# Nanobody mutations against a cupin type-2 domain-containing protein

The target is a cupin type-2 domain-containing protein: MSPQTSTIEPIDDDVELGPGRDIPTDGIPVNFVPAKAGDIIKLGLITCRVLEDGSRTDNRIGAAEFTLPPKLKGPPAHWHEMHDETFLTTKGTIRYHLPKADGTEDIIDAHEGDYVTVPTRAPHTFSNPTDQEVKFFNTYTPAYYINYFKLLGTYVQEGRPISDKEHLDAMSNYATLRVPKKYLEKKDK

The starting nanobody, numbered sequentially: DVQLVESGGGVVQPGGSLRLSCVASGYTSSIFVYGWYRQAPGKEREKVAHIIGRDLTLYADSAKGRFTISRDESKNTVYLQMNSLRPEDTAAYYCRAIDGRTGKFYWGQGTLVTVSS

Folding the sequences together gives this model.
């Protein structure tokens, strides 16, 4: 394919819609979430600001902003069977931990503007080892996984303890599995 | 909406086997997690097994090694094969589905399993 110009020009031509067609101005609202708005879910020391819970996009797009305090160790290492997940670092540096079968892990430090894609079944977790607050923009396709954060938020709000078994069961309801402990510990033997 | 109908319960002697079935109907295309739960008289309902997608399975400690959850997608049916049954397995058994689009839980009406000599 040979280029006809050295630059991409603005579209100059117009478009004609078919007979009886107008622009779709009804029933398709654009949703705007200002930076200080959004539904806030407290997940212990982590803040989750829900930007799109999937309800406006037939479960195709889930999105939230996460804020991690300094020195956060992060959630247990896990993987997802149903959704792909993305991370865009918007403030600070986030450390990703990628467990391997031999009990070691790969480490990725993601700085502002860095992007991480976690496909289904990729074991991972994250932490904030720095002295500064960090933030990332997080997406889920499909959006279903946001319901897990809503559930966890209710546990925190109610203040009741839940057992490890209740945690693991709640994770599995959202197709999320904890990496077994044997893959998280190096053995001398 | 989704409807779940369990069947296959009954009375069996210790050491016996039963196969429970759960037929899902209605708008099932968004269901990706199914489970079996049970409730013995005077006790809280407890997880027996989950199946995620087609074939990823998880079991409660009490069921591991004796029970098998499986799914036949063509029949919209989830099974619980229960072997080496014990009196403490006596309970009402419930099928549960989770709608991935809405997050809504659906429960069946249950099927009774009695293990007695």
């Amino acid at each position: 394919m040979s280029p006809q110009t050295s630059t991409i020009e603005p579209i100059d031509d117009d478009v004609e819609l078919g007979p009886g067609r107008d622009i779709p101005t009804d029933g398709i609202p654009v949703n705007f979430v200002p930076a200080k708005a959004g539904d806030i879910i407290k997940l212990g020391l982590i803040t989750c600001r829900v930007l799109e819970d999937g309800s406006r996009t037939d479960n195709r797009i889930g999105a939230a902003e996460f804020t991690l305090p300094p020195k956060l160790k992060g959630p247990p290492a896990h993987w997802h069977e149903m959704h792909d997940e993305t991370f865009l670092t918007t403030k600070g540096t986030i450390r990703y931990h990628l467990p391997k079968a031999d009990g070691t892990e790969d480490i990725i430090d993601a700085h502002e503007g860095d992007y991480v894609t976690v496909p289904t079944r990729a074991p991972h977790t994250f932490s904030n080892p720095t002295d500064q607050e960090v933030k990332f923009f997080n997406t889920y396709t499909p959006a279903y996984y946001i319901n897990y954060f809503k559930l966890l938020g209710t546990y925190v709000q109610e203040g009741r303890p839940i057992s490890d078994k209740e945690h693991l069961d709640a994770m599995s309801n959202y197709a999320t599995l904890r990496v077994p402990k044997k893959y998280l510990e190096k053995k001398d033997k | 909406d989704v409807q779940l109908v369990e069947s296959g319960g009954g009375v069996v002697q210790p050491g016996g086997s039963l196969r429970l079935s759960c037929v899902a109907s209605g708008y099932t295309s968004s269901i990706f997690v199914y489970g079996w739960y049970r409730q013995a008289p005077g006790k809280e309902r407890e997880k027996v097994a989950h199946i995620i997608g087609r074939d990823l399975t998880l079991y409660a400690d009490s069921a591991k090694g004796r029970f098998t959850i499986s799914r036949d997608e063509s029949k919209n049916t989830v099974y619980l094969q229960m072997n080496s049954l014990r009196p403490e397995d006596t309970a009402a058994y419930y099928c549960r589905a989770i709608d991935g689009r809405t997050g809504k839980f659906y429960w069946g009406q249950g099927t009774l399993v009695t293990v007695s000599s």

All structures and outcomes here come from computation, and none has been measured in the laboratory.

## The CDR1 and CDR3 loops

Problem: Nanobody F32 rests on target M82 and A175, and nanobody I98 on target Y144 and N173. What do the mutations F32->W and I98->K do?

Solution: The variant underperforms in silico, so the starting design remains the reference. No reliable pose emerges to explain why.

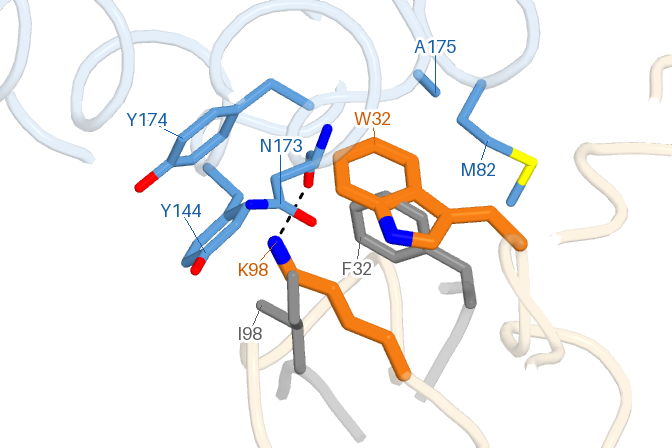
F32->W and I98->K near target M82, Y144, N173 and A175, with old side chains gray, new ones orange and target residues blue. Each close-up shows one of several predicted models, with close polar atoms joined by dashes; the text counts only contacts that most of the models share.

Problem: Nanobody V33 grazes target S172, N173 and A175, while nanobody D99 just reaches target Y144. How do V33->Y and D99->Y fare?

Solution: They give a poorer predicted binder and are dropped. Its placement is uncertain, though either ring might be too bulky.

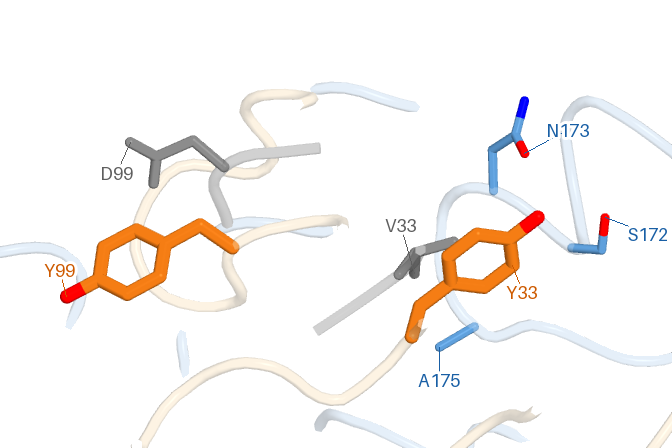
V33->Y and D99->Y with target S172, N173 and A175.

Problem: Nanobody I31 has no lasting contact, and nanobody G100 makes a backbone hydrogen bond to target N59. What follows from I31->R and G100->Y?

Solution: This design outperforms in silico and becomes the reference. R31 lies against target M82. Y100 nestles among target M82, H83, P142, Y144, Y174 and A175, hydrogen bonding to H83 and the Y174 backbone. Nanobody V33 gains target M82, while nanobody F32 leaves target M82 and A175. The tyrosine plausibly fills a largely hydrophobic pocket, but this step cannot divide the credit.

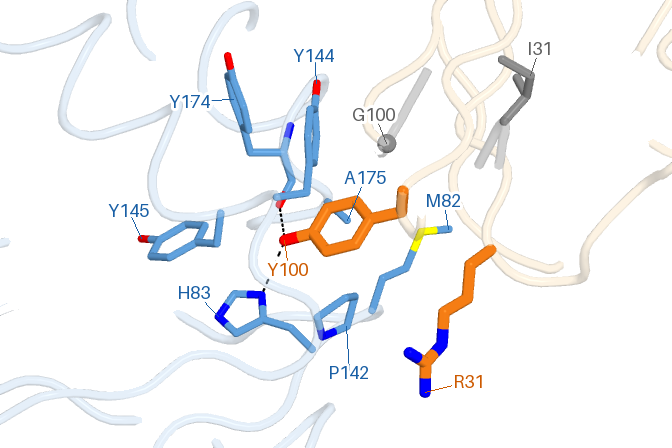
G100->Y and I31->R with target M82, H83, Y144 and Y174.

## CDR2 and its neighbouring loops

Problem: Nanobody L56 sits against target E81 and L177, and nanobody G103 brushes target Y144. What about L56->Y and G103->K?

Solution: The result is a far poorer predicted binder, and the reference stands. With no dependable pose, crowding by the larger side chains is only a guess.

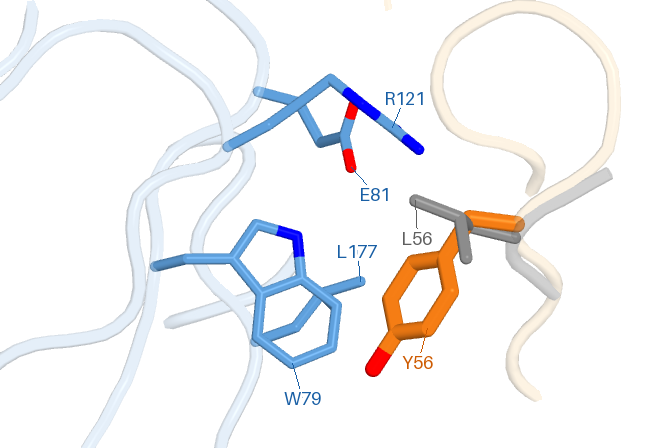
L56->Y laid onto the reference pose, near target W79, E81, R121 and L177.

Problem: Nanobody V33 touches target M82, while nanobody R54 has no steady partner. What happens with V33->I and R54->S?

Solution: A better predicted binder results, and both mutations are kept. I33 reaches target M82, N173, Y174 and A175, whereas S54 stays unengaged. Isoleucine's extra carbon probably fills a small gap, although removing the arginine may also matter.

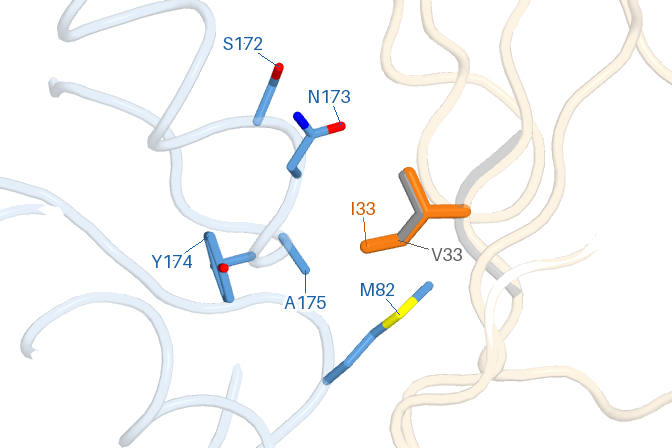
V33->I with target M82, N173, Y174 and A175.

Problem: Nanobody Y100 occupies the pocket around target H83 and Y174. What does Y100->G do alone?

Solution: It underperforms heavily in silico, with no trustworthy pose. This isolated reversal shows that the reference relies on the tyrosine, presumably for its packing and hydrogen bonds.

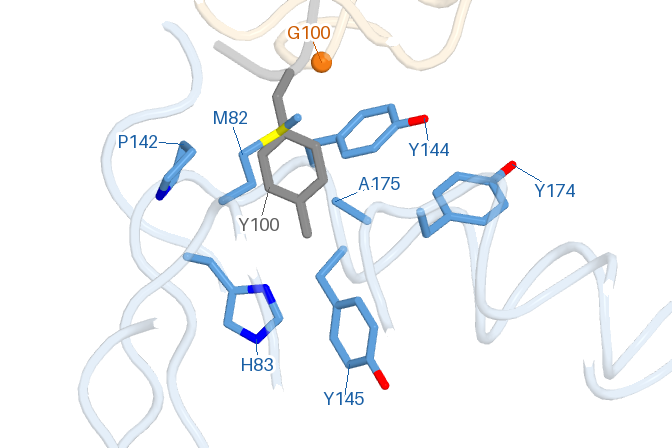
Y100->G with target M82, H83, Y144 and Y174.

Problem: Nanobody I52 contacts target E81, S172, A175 and L177, and nanobody L56 shares target E81 and L177. How do I52->V and L56->I compare?

Solution: They roughly match the reference in silico and are not adopted. V52 retains target E81 and A175, and I56 keeps leucine's partners. This patch seems to tolerate similar aliphatic side chains.

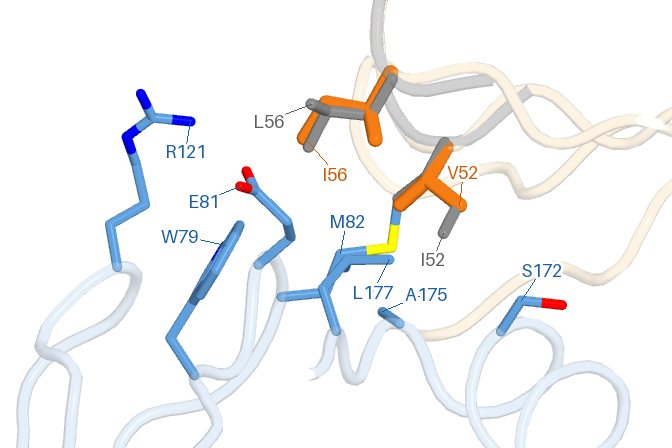
I52->V and L56->I with target E81, S172, A175 and L177.

## CDR3 and the pocket at target H83

Problem: Nanobody R96 hydrogen bonds to target N173, and nanobody R101 forms a salt bridge with target D58. What comes of R96->K and R101->M?

Solution: The pair underperforms in silico and is dropped. K96 has no stable contact. M101 trades the salt bridge for a backbone hydrogen bond to target N59 and packing against target P142. Despite some gains elsewhere, nanobody I33 and I98 lose target N173. Losing either arginine's polar interaction could be responsible.

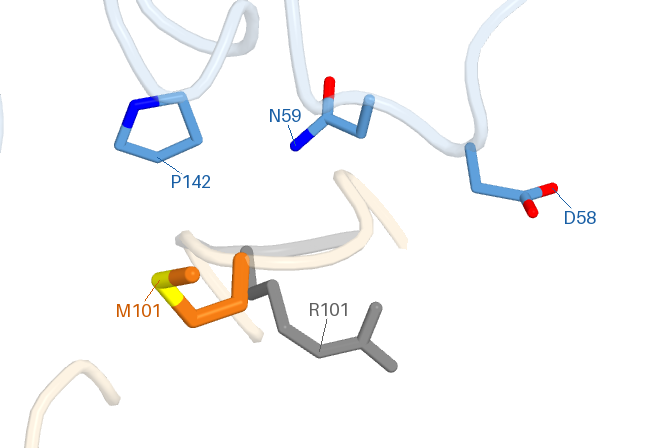
R101->M with target D58, N59 and P142.

Problem: Nanobody R31 leans on target M82, and nanobody Y100 hydrogen bonds within the pocket. What do R31->I and Y100->F change?

Solution: They make a much poorer predicted binder. I31 loses contact, and F100 gains target N59 but gives up target H83, Y174 and A175. Nanobody F32 returns to target M82 as nanobody I33 leaves it. The loops appear to settle differently, through either mutation or both.

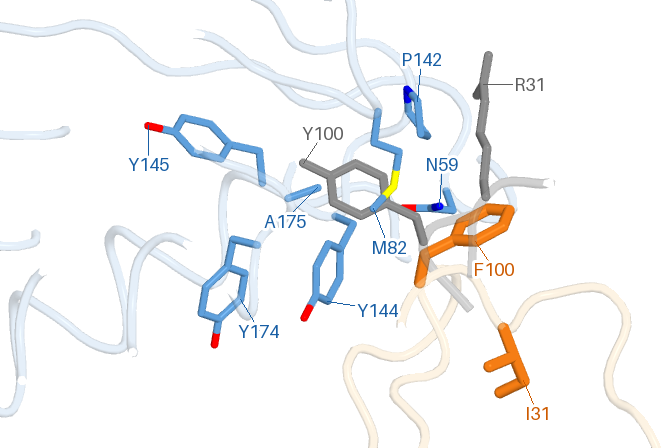
Y100->F and R31->I with target N59, M82, P142 and Y144.

Problem: Nanobody Y100 offers a ring to the pocket and a hydroxyl to target H83 and Y174. How does Y100->H perform?

Solution: In silico, it underperforms by a wide margin. H100 touches only target M82, Y144 and Y174, without tyrosine's hydrogen bonds. The smaller ring probably cannot span the pocket.

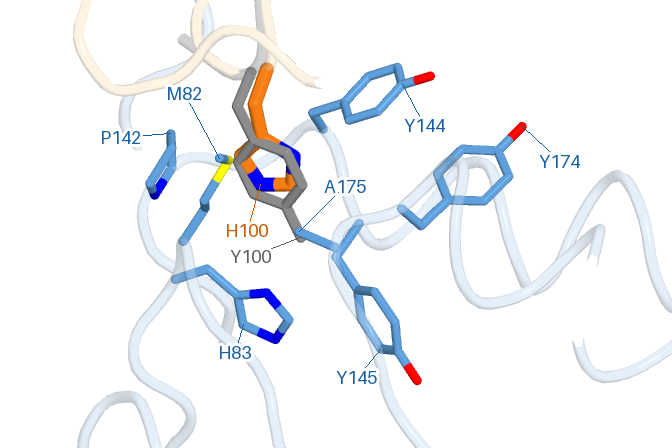
Y100->H with target M82, H83, Y144 and Y174.

Problem: The ring of nanobody Y100 meets hydrophobic target residues, including M82 and P142. What is the effect of Y100->L?

Solution: Leucine gives a far poorer predicted binder that cannot be placed reliably, so Y100 stays. Hydrophobicity alone seems insufficient.

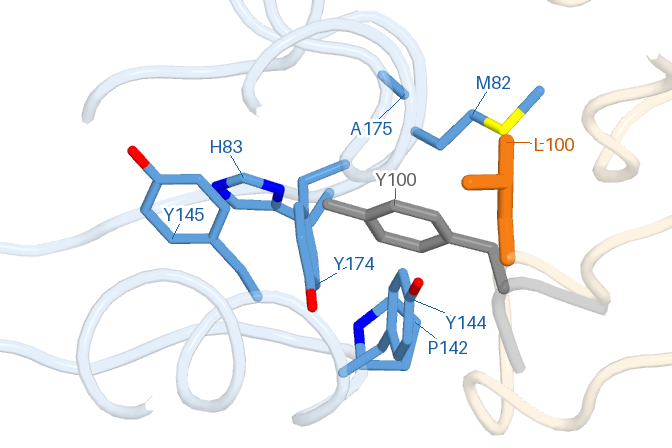
Y100->L laid onto the reference pose, among target M82, H83, P142 and Y174.

Problem: Nanobody I98 rests against target Y144 and N173. What happens with the isomer swap I98->L?

Solution: The variant underperforms the reference in silico. L98 keeps only target Y144, while nanobody I33 loses target N173 and nanobody I52 loses target L177. Isoleucine's shape may fit better beside the asparagine.

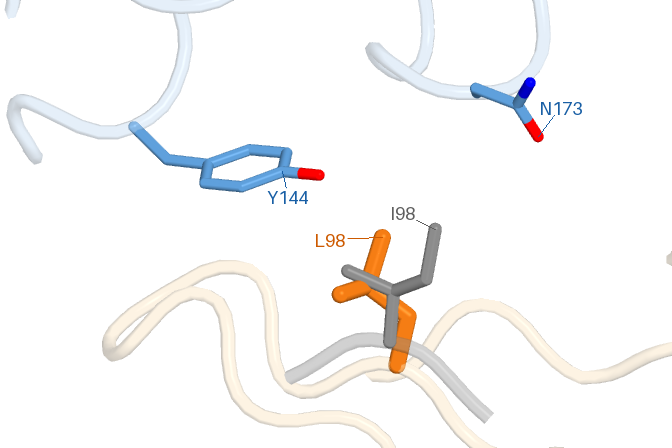
I98->L with target Y144 and N173.

Problem: Nanobody L56 touches target E81 and L177, while nanobody Y100 bonds to target H83 and Y174. What about L56->Q with Y100->F?

Solution: This is a poorer predicted binder. Q56 keeps the same partners. F100 preserves the pocket packing and adds target Y145, but lacks tyrosine's hydrogen bonds. The missing hydroxyl is a likely cause, though glutamine may contribute.

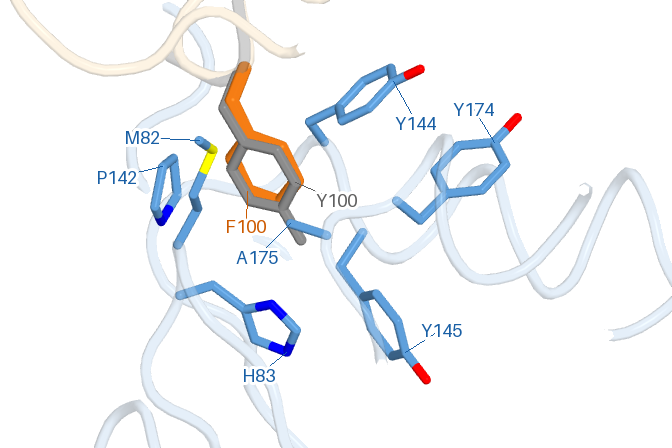
Y100->F with target H83, Y144, Y145 and Y174.

Problem: Nanobody I98 meets target Y144 and N173, beside nanobody Y100 in the pocket. How do I98->V and Y100->F fare together?

Solution: They underperform in silico, leaving the reference unchanged. V98 loses target N173. F100 stays in the pocket and makes a backbone hydrogen bond to target N59, but none to target H83 or Y174. Nanobody K47 and H50 pick up target N173, apparently without compensating. Either mutation could carry the cost.

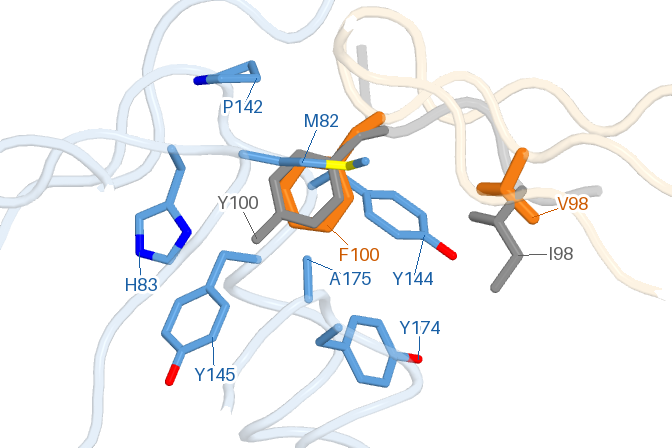
Y100->F and I98->V with target M82, H83, Y144 and Y174.

## Around target S172 to A175

Problem: In CDR2, nanobody L58 now lies against S172 on a target helix. What does L58->G do?

Solution: It outperforms in silico and joins the reference. G58 has no steady contact. Nanobody H50 switches from hydrogen bonding to packing with target S172, and nanobody I52 loses target L177. These contacts do not explain the gain.

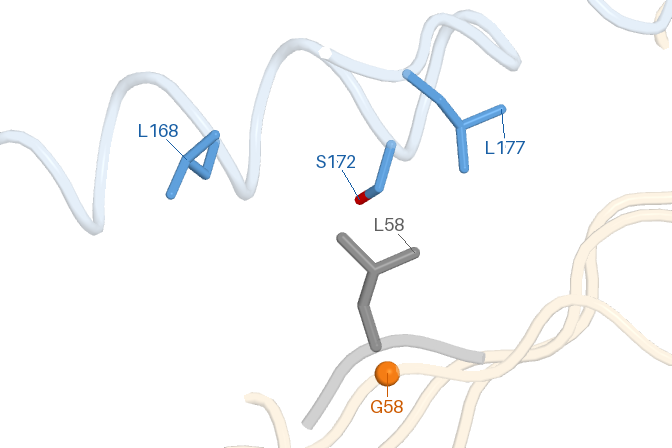
L58->G with target L168, S172 and L177.

Problem: With G58 in place, nanobody Y100 still bonds to target H83 and Y174. How does Y100->L fare in this setting?

Solution: Again it is a much poorer predicted binder with no credible pose, probably because leucine lacks both ring and hydroxyl.

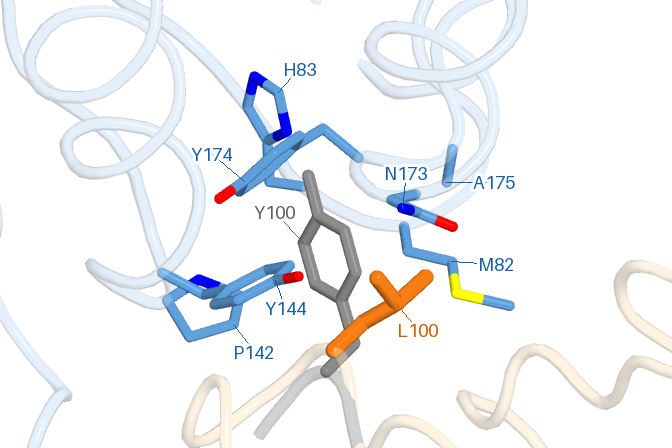
Y100->L laid onto the reference pose, among target M82, H83, Y144 and Y174.

Problem: Nanobody R31 and I33 both touch target M82, and the latter also meets target N173 and A175. What follows from R31->I and I33->V?

Solution: The variant underperforms severely in silico and is dropped. I31 disengages, V33 only skims the target, and nanobody F32 moves onto target E81, M82 and A175. Nanobody Y100 loses target H83, suggesting that CDR1 helps seat the tyrosine, though the mutations' shares are unresolved.

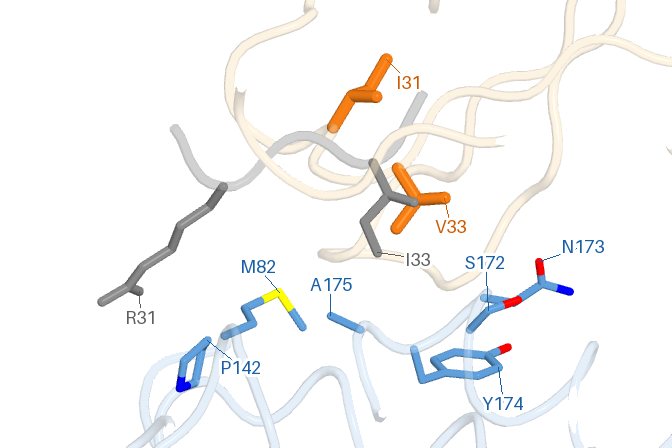
I33->V and R31->I with target M82, N173 and A175.

## The whole interface

The best design carries I31->R, V33->I, R54->S, L58->G and G100->Y. It is a far better predicted binder than the start, with a confidently modelled interface.

Its sequence: DVQLVESGGGVVQPGGSLRLSCVASGYTSSRFIYGWYRQAPGKEREKVAHIIGSDLTGYADSAKGRFTISRDESKNTVYLQMNSLRPEDTAAYYCRAIDYRTGKFYWGQGTLVTVSS

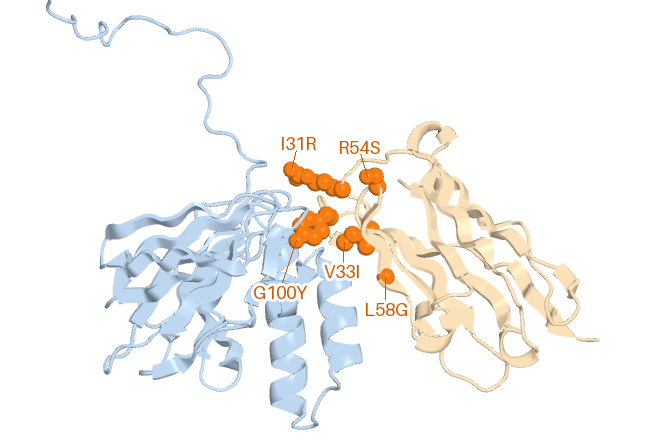
The final complex, with the target pale blue, the nanobody pale orange and side chains that differ from the start as orange spheres.

Above all, the predictions favor tyrosine at nanobody position 100, with its ring in the pocket and its hydroxyl reaching target H83 and the Y174 backbone. Around it, they favor nanobody R31 and I33 together against target M82, and nanobody I98 against target Y144 and N173. Medium aliphatic side chains suit nanobody positions 52 and 56 beside target E81, and glycine is preferred to leucine at 58. The best design also retains polar links from nanobody K47 to target D169 and from nanobody R96 to target N173.

In the nanobody, the predictions disfavor replacing Y100 or putting leucine at 98. Less certainly, since these mutations come in pairs, they also disfavor larger aromatics at 32, 33 and 56, and the loss of R96 and R101.